Client: The target is a TrmH family RNA methyltransferase from Bacteria, possibly one domain of it, and the binder is a 93-residue minibinder. Which surface of the target does the binder cover?

Target sequence: MSRESGYLGIGVYNGKRTHNFGAIIRTARVFGADFVFSVGHRNPQEQSSIGAELTLPLFHFETIEAFIGSIPVNAQLVCVELATQAQDIRSYAHPSRAVYLLGPEDGALPSSILRRHDTLLLPGAHPLNLAMAATVVLYDRWFKGPQPLP
Starting binder sequence: MIELIVESAVLNHLKNGKVSLIIYLRYEENGEIKRVKTVAFLGVKKSELVEDLEFLRSYIKKYAGIYESSGRFKLAEISDEKIKKIREEIKKE

In silico complex, binder last:
């Protein structure tokens, strides 16, 4: 029962910078994500898991439609983007089963996706780097939930 | 190498109408039982998992086997009894 209570994925739509994807993998590992993914643009890290401590699966989806179709019906897609309809993360109650999708460095998530799913705003004078945004989201989720420290 | 054991699997009903699995595994390290899980993302028909035990076994091994790539783990054989138990649990979903 308890081992089946959570589902946590985090990934990026058309993220073209391999440095950011690598950093997302590292922060996902720190905060206990179940997997990391990319949508559209494929990153070199996805070719293999290397190293004795690597336990974090990496997946790739060719299209946003394939990605959406892969989400369990009892899990929620949560977008992370600067958008007028975005919710302030500080008061957001994270779903127990969630997949977080970050927008690309040089563009935006499709508006049809943003309208249909919760979207988080990370307040600040300037936008965070993609990997830093992932860290803030995952830390906030961890902080608010009853998860043990890693 | 540490022996990694498939403990159970839970059916995911996907938004595209197909199904996949969450696969739960355990291992022992320094006298402690530790657990990891992975997600099989390839959506398939539920019938493929329940009507073909070898397909189910291969499907589970494909995704559980990613842990072997680190050189840290060796995936234990999944017994016939275990795979049949997993199938029966999947049928209930």
């Amino acid at each position: 029962m308890s081992r089946e209570s959570g589902y946590l994925g985090i990934g990026v739509y058309n993220g073209k910078r391999t440095h950011n994807f690598g950093a997302i993998i590292r922060t996902a590992r720190v905060f206990g994500a179940d997997f990391v993914f990319s949508v559209g643009h494929r990153n070199p890290q996805e070719q293999s898991s290397i190293g004795a401590e690597l336990t974090l699966p990496l997946f790739h989806f060719e299209t946003i439609e394939a990605f959406i179709g892969s989400i369990p019906v009892n899990a929620q897609l949560v977008c992370v983007e600067l958008a007028t309809q975005a919710q302030d993360i500080r008061s957001y109650a994270h779903p127990s089963r969630a997949v977080y999708l970050l927008g690309p460095e040089d563009g935006a998530l499709p508006s049809s996706i943003l309208r249909r799913h919760d979207t988080l705003l990370l307040p600040g004078a300037h936008p965070l780097n993609l990997a830093m945004a992932a860290t803030v989201v995952l830390y906030d989720r961890w902080f608010k939930g009853p998860q043990p420290l890693p | 190498m540490i022996e990694l054991i498939v403990e159970s699997a839970v059916l995911n009903h996907l938004k595209n109408g197909k199904v996949s699995l969450i696969i739960y595994l355990r291992y022992e390290e320094n006298g402690e039982i530790k657990r990891v899980k992975t997600v099989a993302f390839l959506g398939v028909k539920k019938s493929e998992l329940v009507e073909d035990l070898e397909f189910l076994r291969s499907y589970i091994k494909k995704y559980a086997g990613i842990y072997e790539s680190s050189g840290r783990f060796k995936l234990a054989e999944i017994s016939d009894e275990k795979i049949k138990k997993i199938r029966e649990e999947i049928k209930k979903e």

Consultant: It covers a mixed patch. The target's Asp34 supplies negative charge, its Phe35 and Phe59 a greasy aromatic area, and its loop from Ile71 to Ala75, with neighbouring Gly69, exposed backbone. The binder's Lys37 reaches Asp34, its Phe41 packs against the two phenylalanines, its Lys15 and Asn16 pair with the backbone of Ile71 and Gly69, and its Ile66 rests on the target's Pro57. All structures here are computed, and the binding changes come from a model that scores predicted interfaces, so nothing is measured.

Client: The starting design is the first reference. How would Lys37Glu, combined with Ser69Gly, change the binder's engagement with the target?

Consultant: The model predicts much weaker engagement, so the reference stays. Lys37, on the binder's third strand, makes a salt bridge with the target's Asp34, and its side chain hydrogen-bonds to the backbone of the target's Gly6. Glu37 places a negative charge near Asp34 instead, and that repulsion probably contributes to the loss. Ser69, in the binder's second helix, has only marginal target contact, as does Gly69. The two mutations are not tested apart.

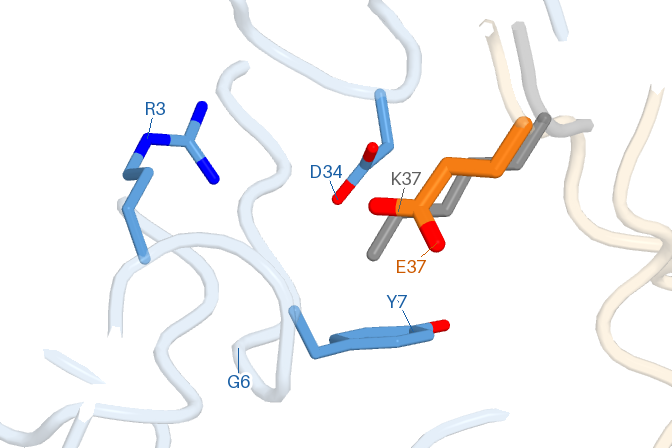
Close-up of Lys37Glu, with the old side chain in gray, the new one in orange and the target's Arg3, Gly6, Tyr7 and Asp34 in blue. Each close-up shows one of several predicted models, with close polar atoms joined by dashes; the text counts only contacts that most of the models share.

Client: I'm deciding whether to order the Lys37Arg variant. Does it bind the target better or worse than the reference?

Consultant: Better, by prediction, and it becomes the new reference. Arg37 keeps both the salt bridge with the target's Asp34 and the hydrogen bond to the backbone of Gly6. Elsewhere, the binder's Lys15 gains hydrogen bonds to the backbone of the target's Pro72 and Ala75, while the binder's Tyr67 and Phe73 each lose a contact with Thr55. Arginine's larger charged group may suit this acidic, polar corner, though the contacts at position 37 do not themselves show why it gains.

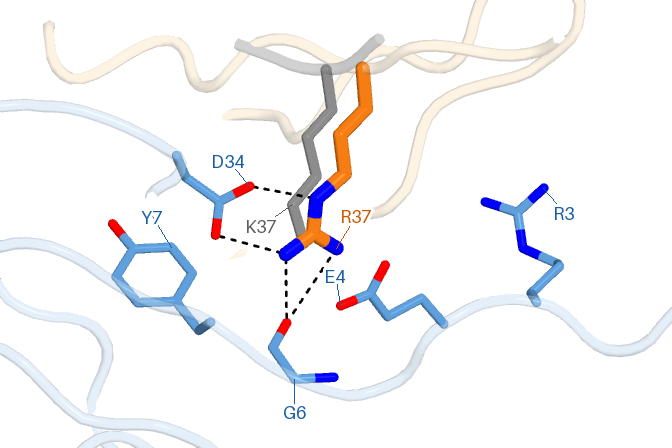
Close-up of Lys37Arg, with the target's Arg3, Glu4, Gly6, Tyr7 and Asp34.

Client: With Arg37 in the reference, does Val36Arg strengthen the binding of the binder to the target?

Consultant: No, predicted binding stays about the same, and the reference is kept without this mutation. Val36 neighbours Arg37 on the third strand but has no steady contact with the target. Arg36 only grazes the target's Thr55. A side chain that meets so little of the target probably has little to give or lose.

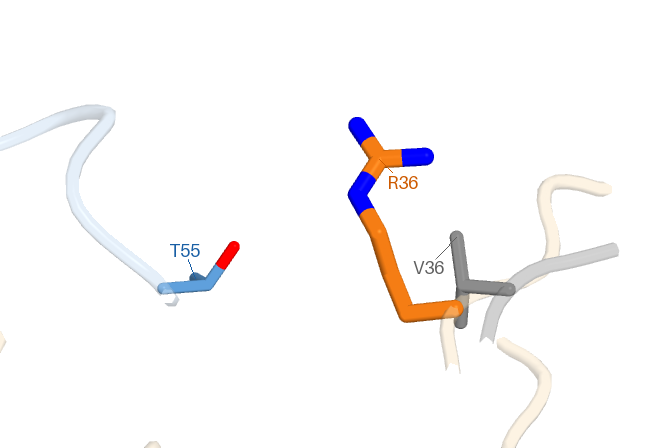
Close-up of Val36Arg, with the target's Thr55.

Client: Compare the Ser8Gln, His13Leu variant with the reference: which binds the target more tightly?

Consultant: The variant does, according to the model, and both mutations carry forward into the reference. Both positions are on the binder's first strand. Ser8 has no steady target contact in the reference, whereas Gln8 packs on the target's Arg3 and hydrogen-bonds to it and to the backbone of Met1. Position 13 keeps its backbone-to-backbone hydrogen bond with the target's Val73, and Leu13 adds packing on that residue. Leucine's greasy side chain plausibly suits valine better than histidine does, but the two mutations arrive together, so neither can claim the gain.

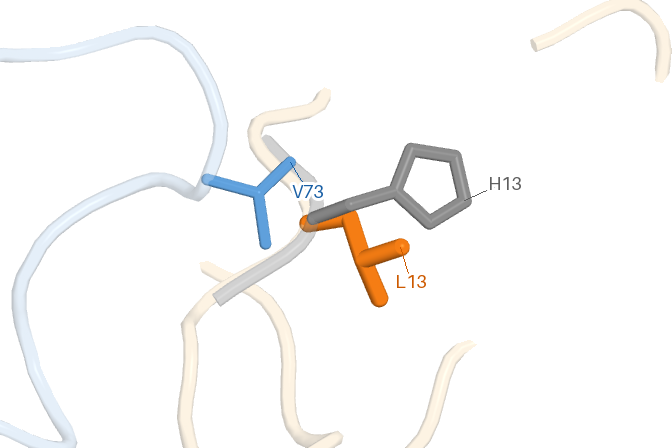
Close-up of His13Leu, with the target's Val73.

Client: Evaluate how Arg37Asn plus Ile66Leu affects this binder compared with the updated reference.

Consultant: It probably underperforms the reference by a wide margin, so the reference stands. Arg37 now hydrogen-bonds to the target's Ser5 and to the backbone of Gly6, alongside its salt bridge with Asp34. Asn37 keeps only a hydrogen bond to Asp34. In the second helix, Ile66 packs on the target's Ala52, Thr55, Leu56 and Pro57, and Leu66 holds none of them steadily. Losing the positive charge beside Asp34 is a likely part of the cost, but the pair leaves the shares unknown.

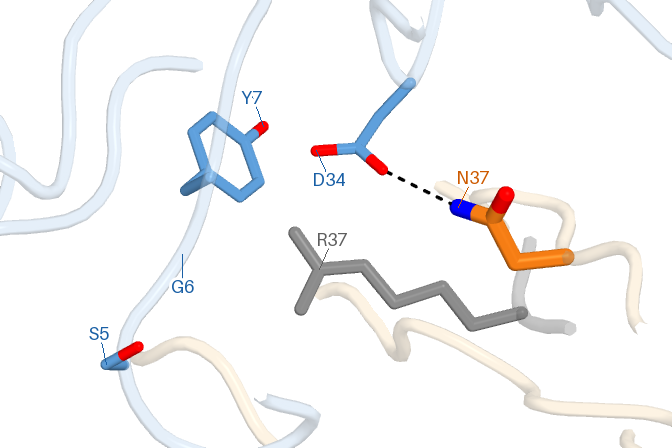
Close-up of Arg37Asn, with the target's Ser5, Gly6, Tyr7 and Asp34.

Client: How would Leu13Trp with Thr38Tyr change engagement with the target?

Consultant: It is predicted to weaken engagement, and the reference remains. Trp13 keeps what Leu13 has, the backbone pairing and the packing on the target's Val73. Tyr38, on the third strand, packs on the target's Pro57, which Thr38 only grazes. Yet the binder's Ile66 loses its packing on Ala52, Thr55 and Leu56. The two bulkier side chains may disturb their surroundings, though the contacts do not say which one matters.

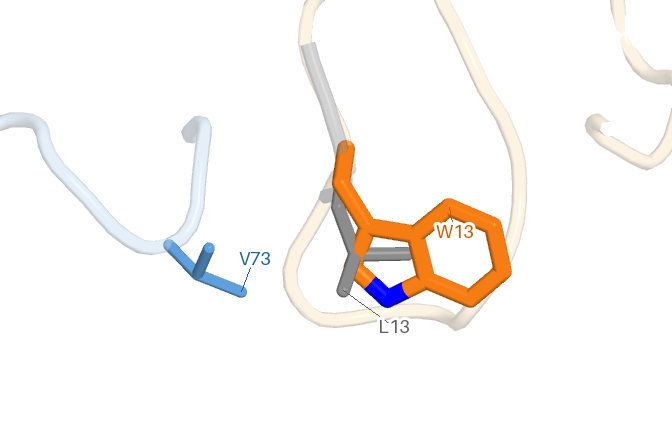
Close-up of Leu13Trp, with the target's Val73.

Client: Next is Leu14Phe together with Lys15Glu. Would that variant bind better or worse than the reference?

Consultant: Much worse, in the model's view, and the reference is unchanged. Leu14, at the end of the first strand, packs on the target's Ser70 and Pro72, and Phe14 covers both plus Ile71. Lys15, in the following loop, pairs through its backbone with the target's Gly69 and Ile71, and its side chain hydrogen-bonds to the backbone of Pro72. Glu15 keeps only packing on Val73. The binder also shifts on the target, and its Asn16 loses every contact with Gly69. Losing this polar network probably outweighs Phe14's extra packing, but the mutations are not separated.

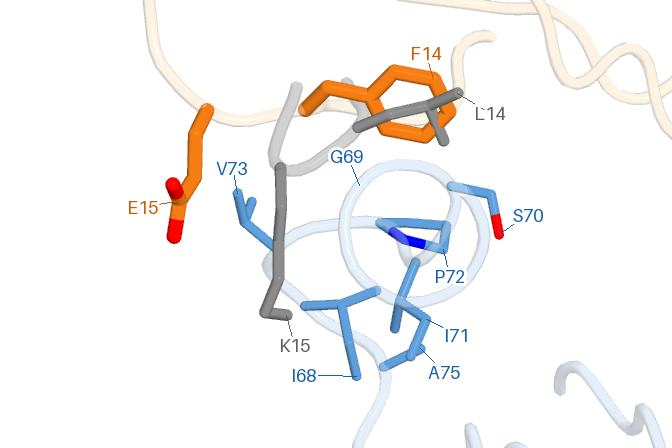
Close-up of Leu14Phe and Lys15Glu, with the target's Ile68, Gly69, Ser70, Ile71, Pro72, Val73 and Ala75.

Client: Does Thr38Val with Ile66His strengthen the binding?

Consultant: No, predicted binding gets far weaker, and the reference holds. Val38 packs on the target's Pro57, where Thr38 has only slight contact. His66 still packs on the target's Thr55, Leu56 and Pro57 and adds hydrogen bonds to the backbone of Thr55 and Leu56, but it gives up Ala52. Swapping a greasy side chain for a polar one may be costly here. Even so, the contacts do not account for so large a drop.

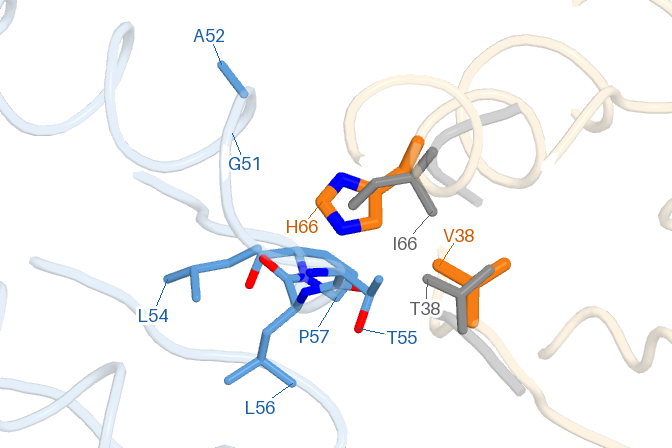
Close-up of Ile66His and Thr38Val, with the target's Gly51, Ala52, Leu54, Thr55, Leu56 and Pro57.

Client: Compare the Glu7Asp, Arg37Ile variant with the reference: which binds more tightly?

Consultant: The reference does, by a large predicted margin. Glu7, on the first strand, forms a salt bridge with the target's Arg3, and Asp7 has no steady contact. Ile37 merely brushes the target's Asp34, Thr55 and Pro57, in place of Arg37's salt bridge and hydrogen bonds. The binder also sits differently on the target. An uncharged, greasy side chain cannot replace arginine's pairing with Asp34, which probably hurts, although the Glu7 change is mixed in.

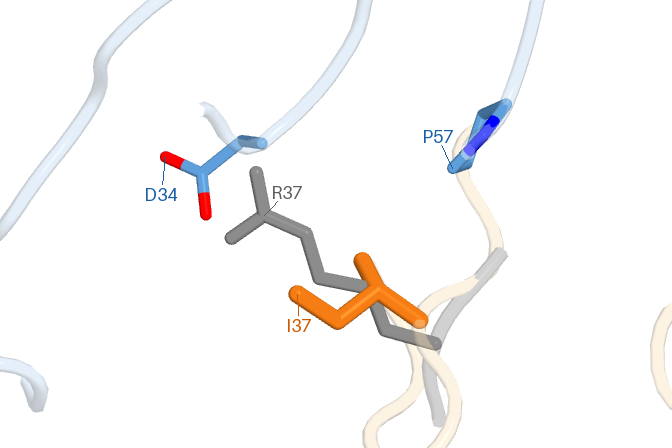
Close-up of Arg37Ile, with the old binder laid onto the new pose and the target's Asp34 and Pro57 shown.

Client: Evaluate Leu14Ile on its own against the reference.

Consultant: It probably underperforms the reference, and by a lot, so Leu14 stays. Leu14 packs firmly on the target's Ser70 and Pro72, while Ile14 only skims them, along with Gly69 and Val73. The binder's position shifts, and its Lys15 loses the backbone pairing with Gly69. Leucine and isoleucine are equally greasy and similar in size, so the difference in shape is the likelier cause.

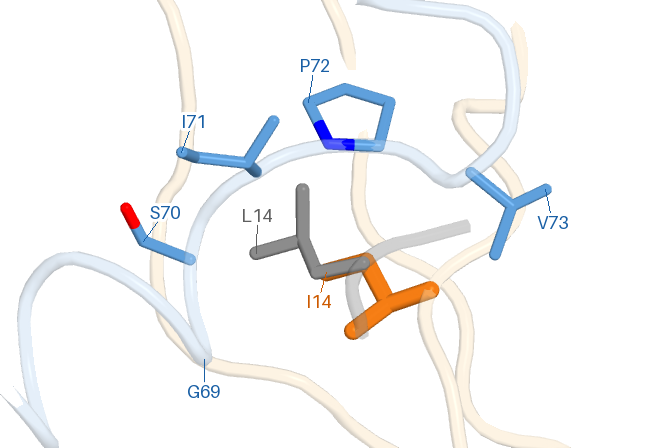
Close-up of Leu14Ile, with the target's Gly69, Ser70, Ile71, Pro72 and Val73.

Client: How would Phe41Tyr change engagement with the target?

Consultant: The prediction is a large weakening, and Phe41 stays in the reference. Phe41, on the third strand, packs on the target's Phe35, Phe59 and Ser70. Tyr41 keeps Phe59 and picks up Phe61, but loses Phe35 and Ser70. Farther off, the binder's Gln8 and Tyr24 lose contact with the target's Arg3. The added hydroxyl is probably unwelcome in such a greasy spot.

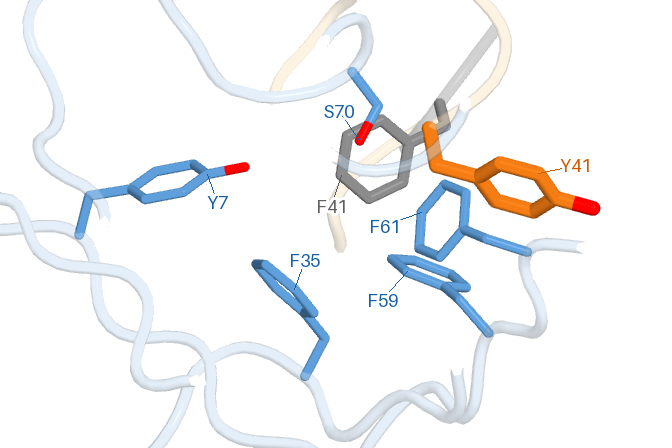
Close-up of Phe41Tyr, with the target's Tyr7, Phe35, Phe59, Phe61 and Ser70.

Client: I'm considering Arg37Lys, which puts the original residue back into the current reference. Better or worse?

Consultant: Worse, the model expects, so Arg37 stays. Lys37 keeps the salt bridge with the target's Asp34 and the hydrogen bond to the backbone of Gly6, but not the hydrogen bond to Ser5. The binder's Val39 also loses its packing on Asp34. Both residues are positive, so charge alone does not explain the gap; arginine's greater capacity for hydrogen bonding may.

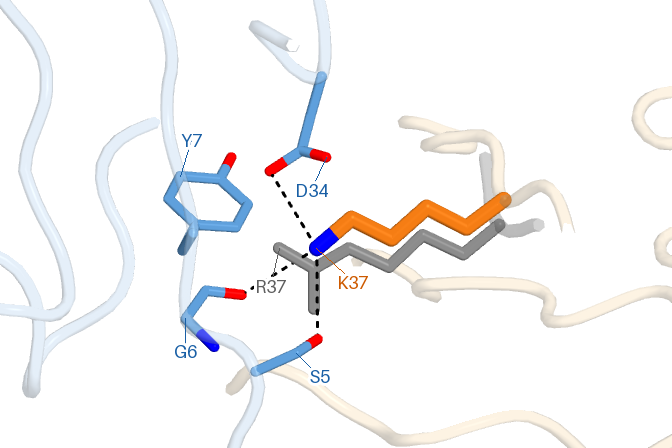
Close-up of Arg37Lys, with the target's Ser5, Gly6, Tyr7 and Asp34.

Client: Does Val39Trp strengthen binding to the target?

Consultant: No, binding is predicted to get weaker, and the reference stays. Val39, on the third strand, packs on the target's Tyr7, Asp34 and Phe35. Trp39 keeps all three and adds Pro57 and Phe59. Meanwhile the binder's Gln8 loses its contacts with Arg3, and its Arg37 loses the hydrogen bond to the backbone of Gly6. Tryptophan's bulk probably gains local packing at the expense of its neighbours.

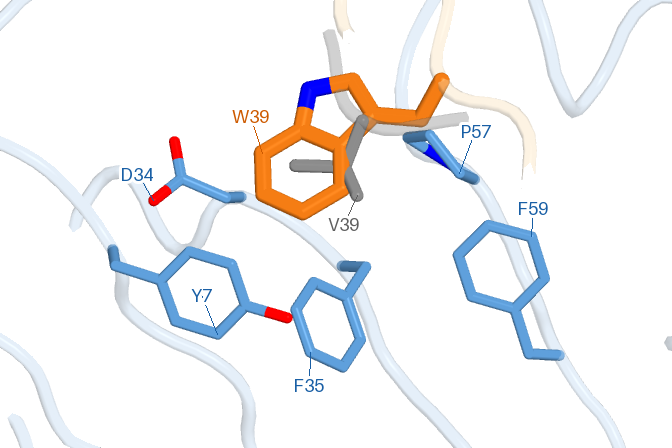
Close-up of Val39Trp, with the target's Tyr7, Asp34, Phe35, Pro57 and Phe59.

Client: Compare the Phe41Met, Ile66Thr variant with the reference: which binds more tightly?

Consultant: The reference does, by prediction. Met41 packs only on the target's Phe59, losing Phe35 and Ser70. Thr66 has no steady contact, where Ile66 packs on Ala52, Thr55, Leu56 and Pro57. The likely cost is lost greasy packing at both places, with no way to divide it between them.

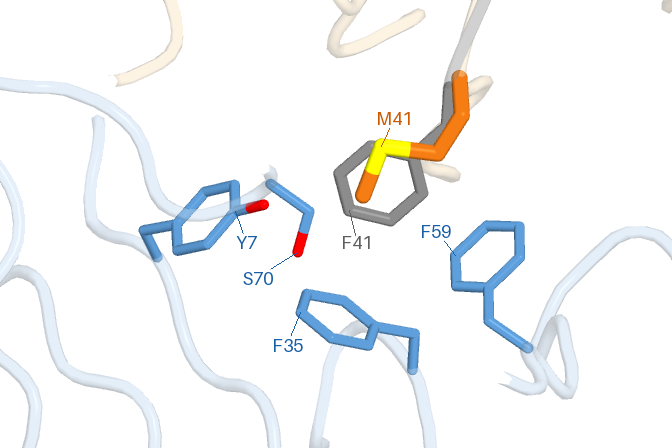
Close-up of Phe41Met, with the target's Tyr7, Phe35, Phe59 and Ser70.

Client: Evaluate Asn16Glu alone.

Consultant: It probably falls far short of the reference, which stays as it is. Asn16, in the loop after the first strand, pairs through its backbone with the target's Gly69, and its side chain also hydrogen-bonds to that residue's backbone. Glu16 has no steady contact at all. The binder shifts, and its Lys15 loses Gly69 too. Glutamate's larger, charged side chain probably does not fit where asparagine sits.

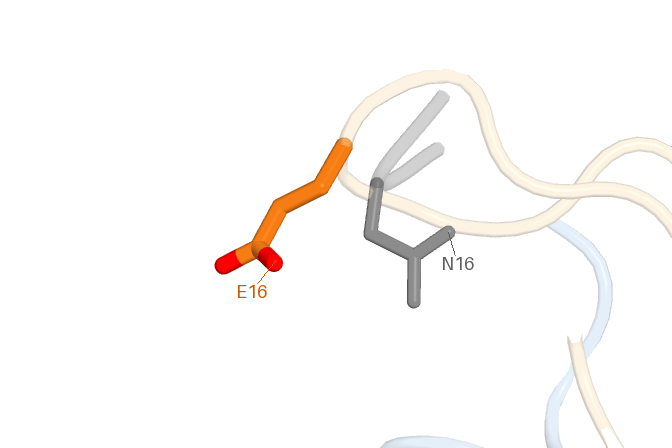
Close-up of Asn16Glu, with the old binder laid onto the new pose and no target residue close enough to be drawn.

Client: How would Tyr24Ile with Glu89Arg change engagement?

Consultant: The model predicts it weakens engagement greatly, so neither mutation is kept. Tyr24, on the second strand, packs on the target's Arg3, and Ile24 has no steady contact. Glu89, in the third helix, barely reaches the target's Met1, and Arg89 does not reach it steadily. The binder shifts, with Gln8 losing its packing on Arg3 and Val39 its packing on Tyr7. Losing an aromatic partner for Arg3 may contribute, but the pair is not separated.

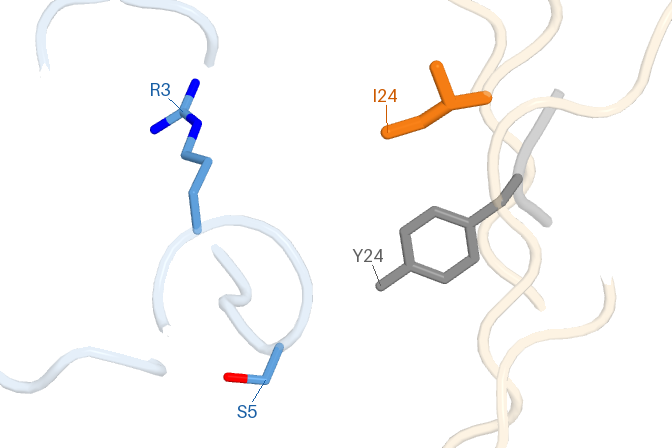
Close-up of Tyr24Ile, with the target's Arg3 and Ser5.

Client: Would the Leu14Ala, Ile66Tyr variant bind better or worse than the reference?

Consultant: Worse, by prediction, and the reference is retained. Ala14 still packs on the target's Ser70 but loses Pro72. Tyr66 moves to Gly51 and Ala52, with a hydrogen bond to the backbone of Ala52, and gives up Thr55, Leu56 and Pro57. The binder's Gln8 also loses Arg3. Alanine's small side chain probably leaves packing unfilled, though Tyr66 may share the blame.

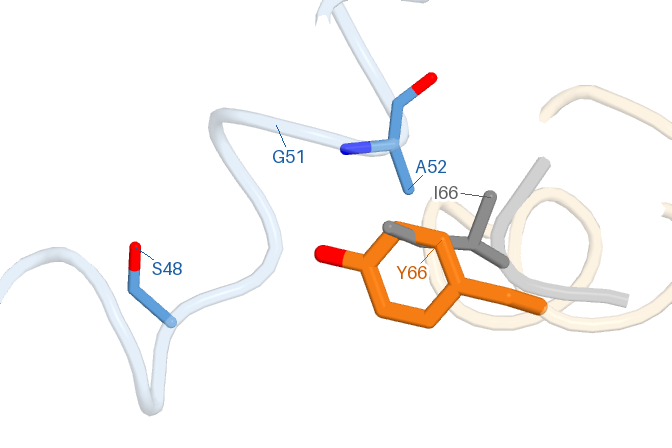
Close-up of Ile66Tyr, with the old binder laid onto the new pose and the target's Ser48, Gly51 and Ala52 shown.

Client: Which design stands as the overall best?

Consultant: The one carrying Ser8Gln, His13Leu and Lys37Arg. It is predicted to bind far better than the starting design, with a confidently modelled interface; whether it really binds is unknown.

Best binder sequence: MIELIVEQAVLNLLKNGKVSLIIYLRYEENGEIKRVRTVAFLGVKKSELVEDLEFLRSYIKKYAGIYESSGRFKLAEISDEKIKKIREEIKKE

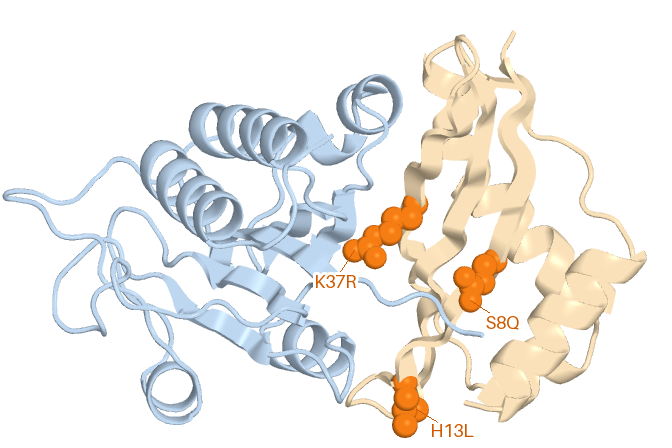
The whole complex, with the target in pale blue, the binder in pale orange and the side chains that differ from the start as orange spheres.

Client: What does this target want from a binder?

Consultant: The predictions favor a positive side chain at binder position 37, facing the target's Asp34. Arginine beats lysine in both direct comparisons, while glutamate, asparagine and isoleucine all appear in losing pairs.

At position 14 they favor leucine against Ser70 and Pro72. Isoleucine alone costs a lot, and phenylalanine and alanine lose in pairs. In the next loop, keep Asn16, since glutamate alone is very costly, and preferably Lys15, whose replacement is tested only alongside Phe14. These two residues hold the backbone of the target's Gly69 to Pro72 stretch.

Position 41 wants a purely greasy aromatic against Phe35 and Phe59: tyrosine alone loses heavily, and methionine loses in a pair. Position 39 suits valine better than tryptophan. At position 66 isoleucine looks best, with leucine, histidine, threonine and tyrosine all losing, though always beside another mutation.

Around the target's Arg3, Gln8 and Tyr24 look useful, with less certainty. Gln8 is tested only with Leu13, and Tyr24 only with the change at Glu89. Position 36 seems free to vary.

Avoid negative charge near Asp34, polar groups among the phenylalanines, and bulk added just to gain contacts. Trp39 touches more of the target than Val39 and is still predicted to bind worse.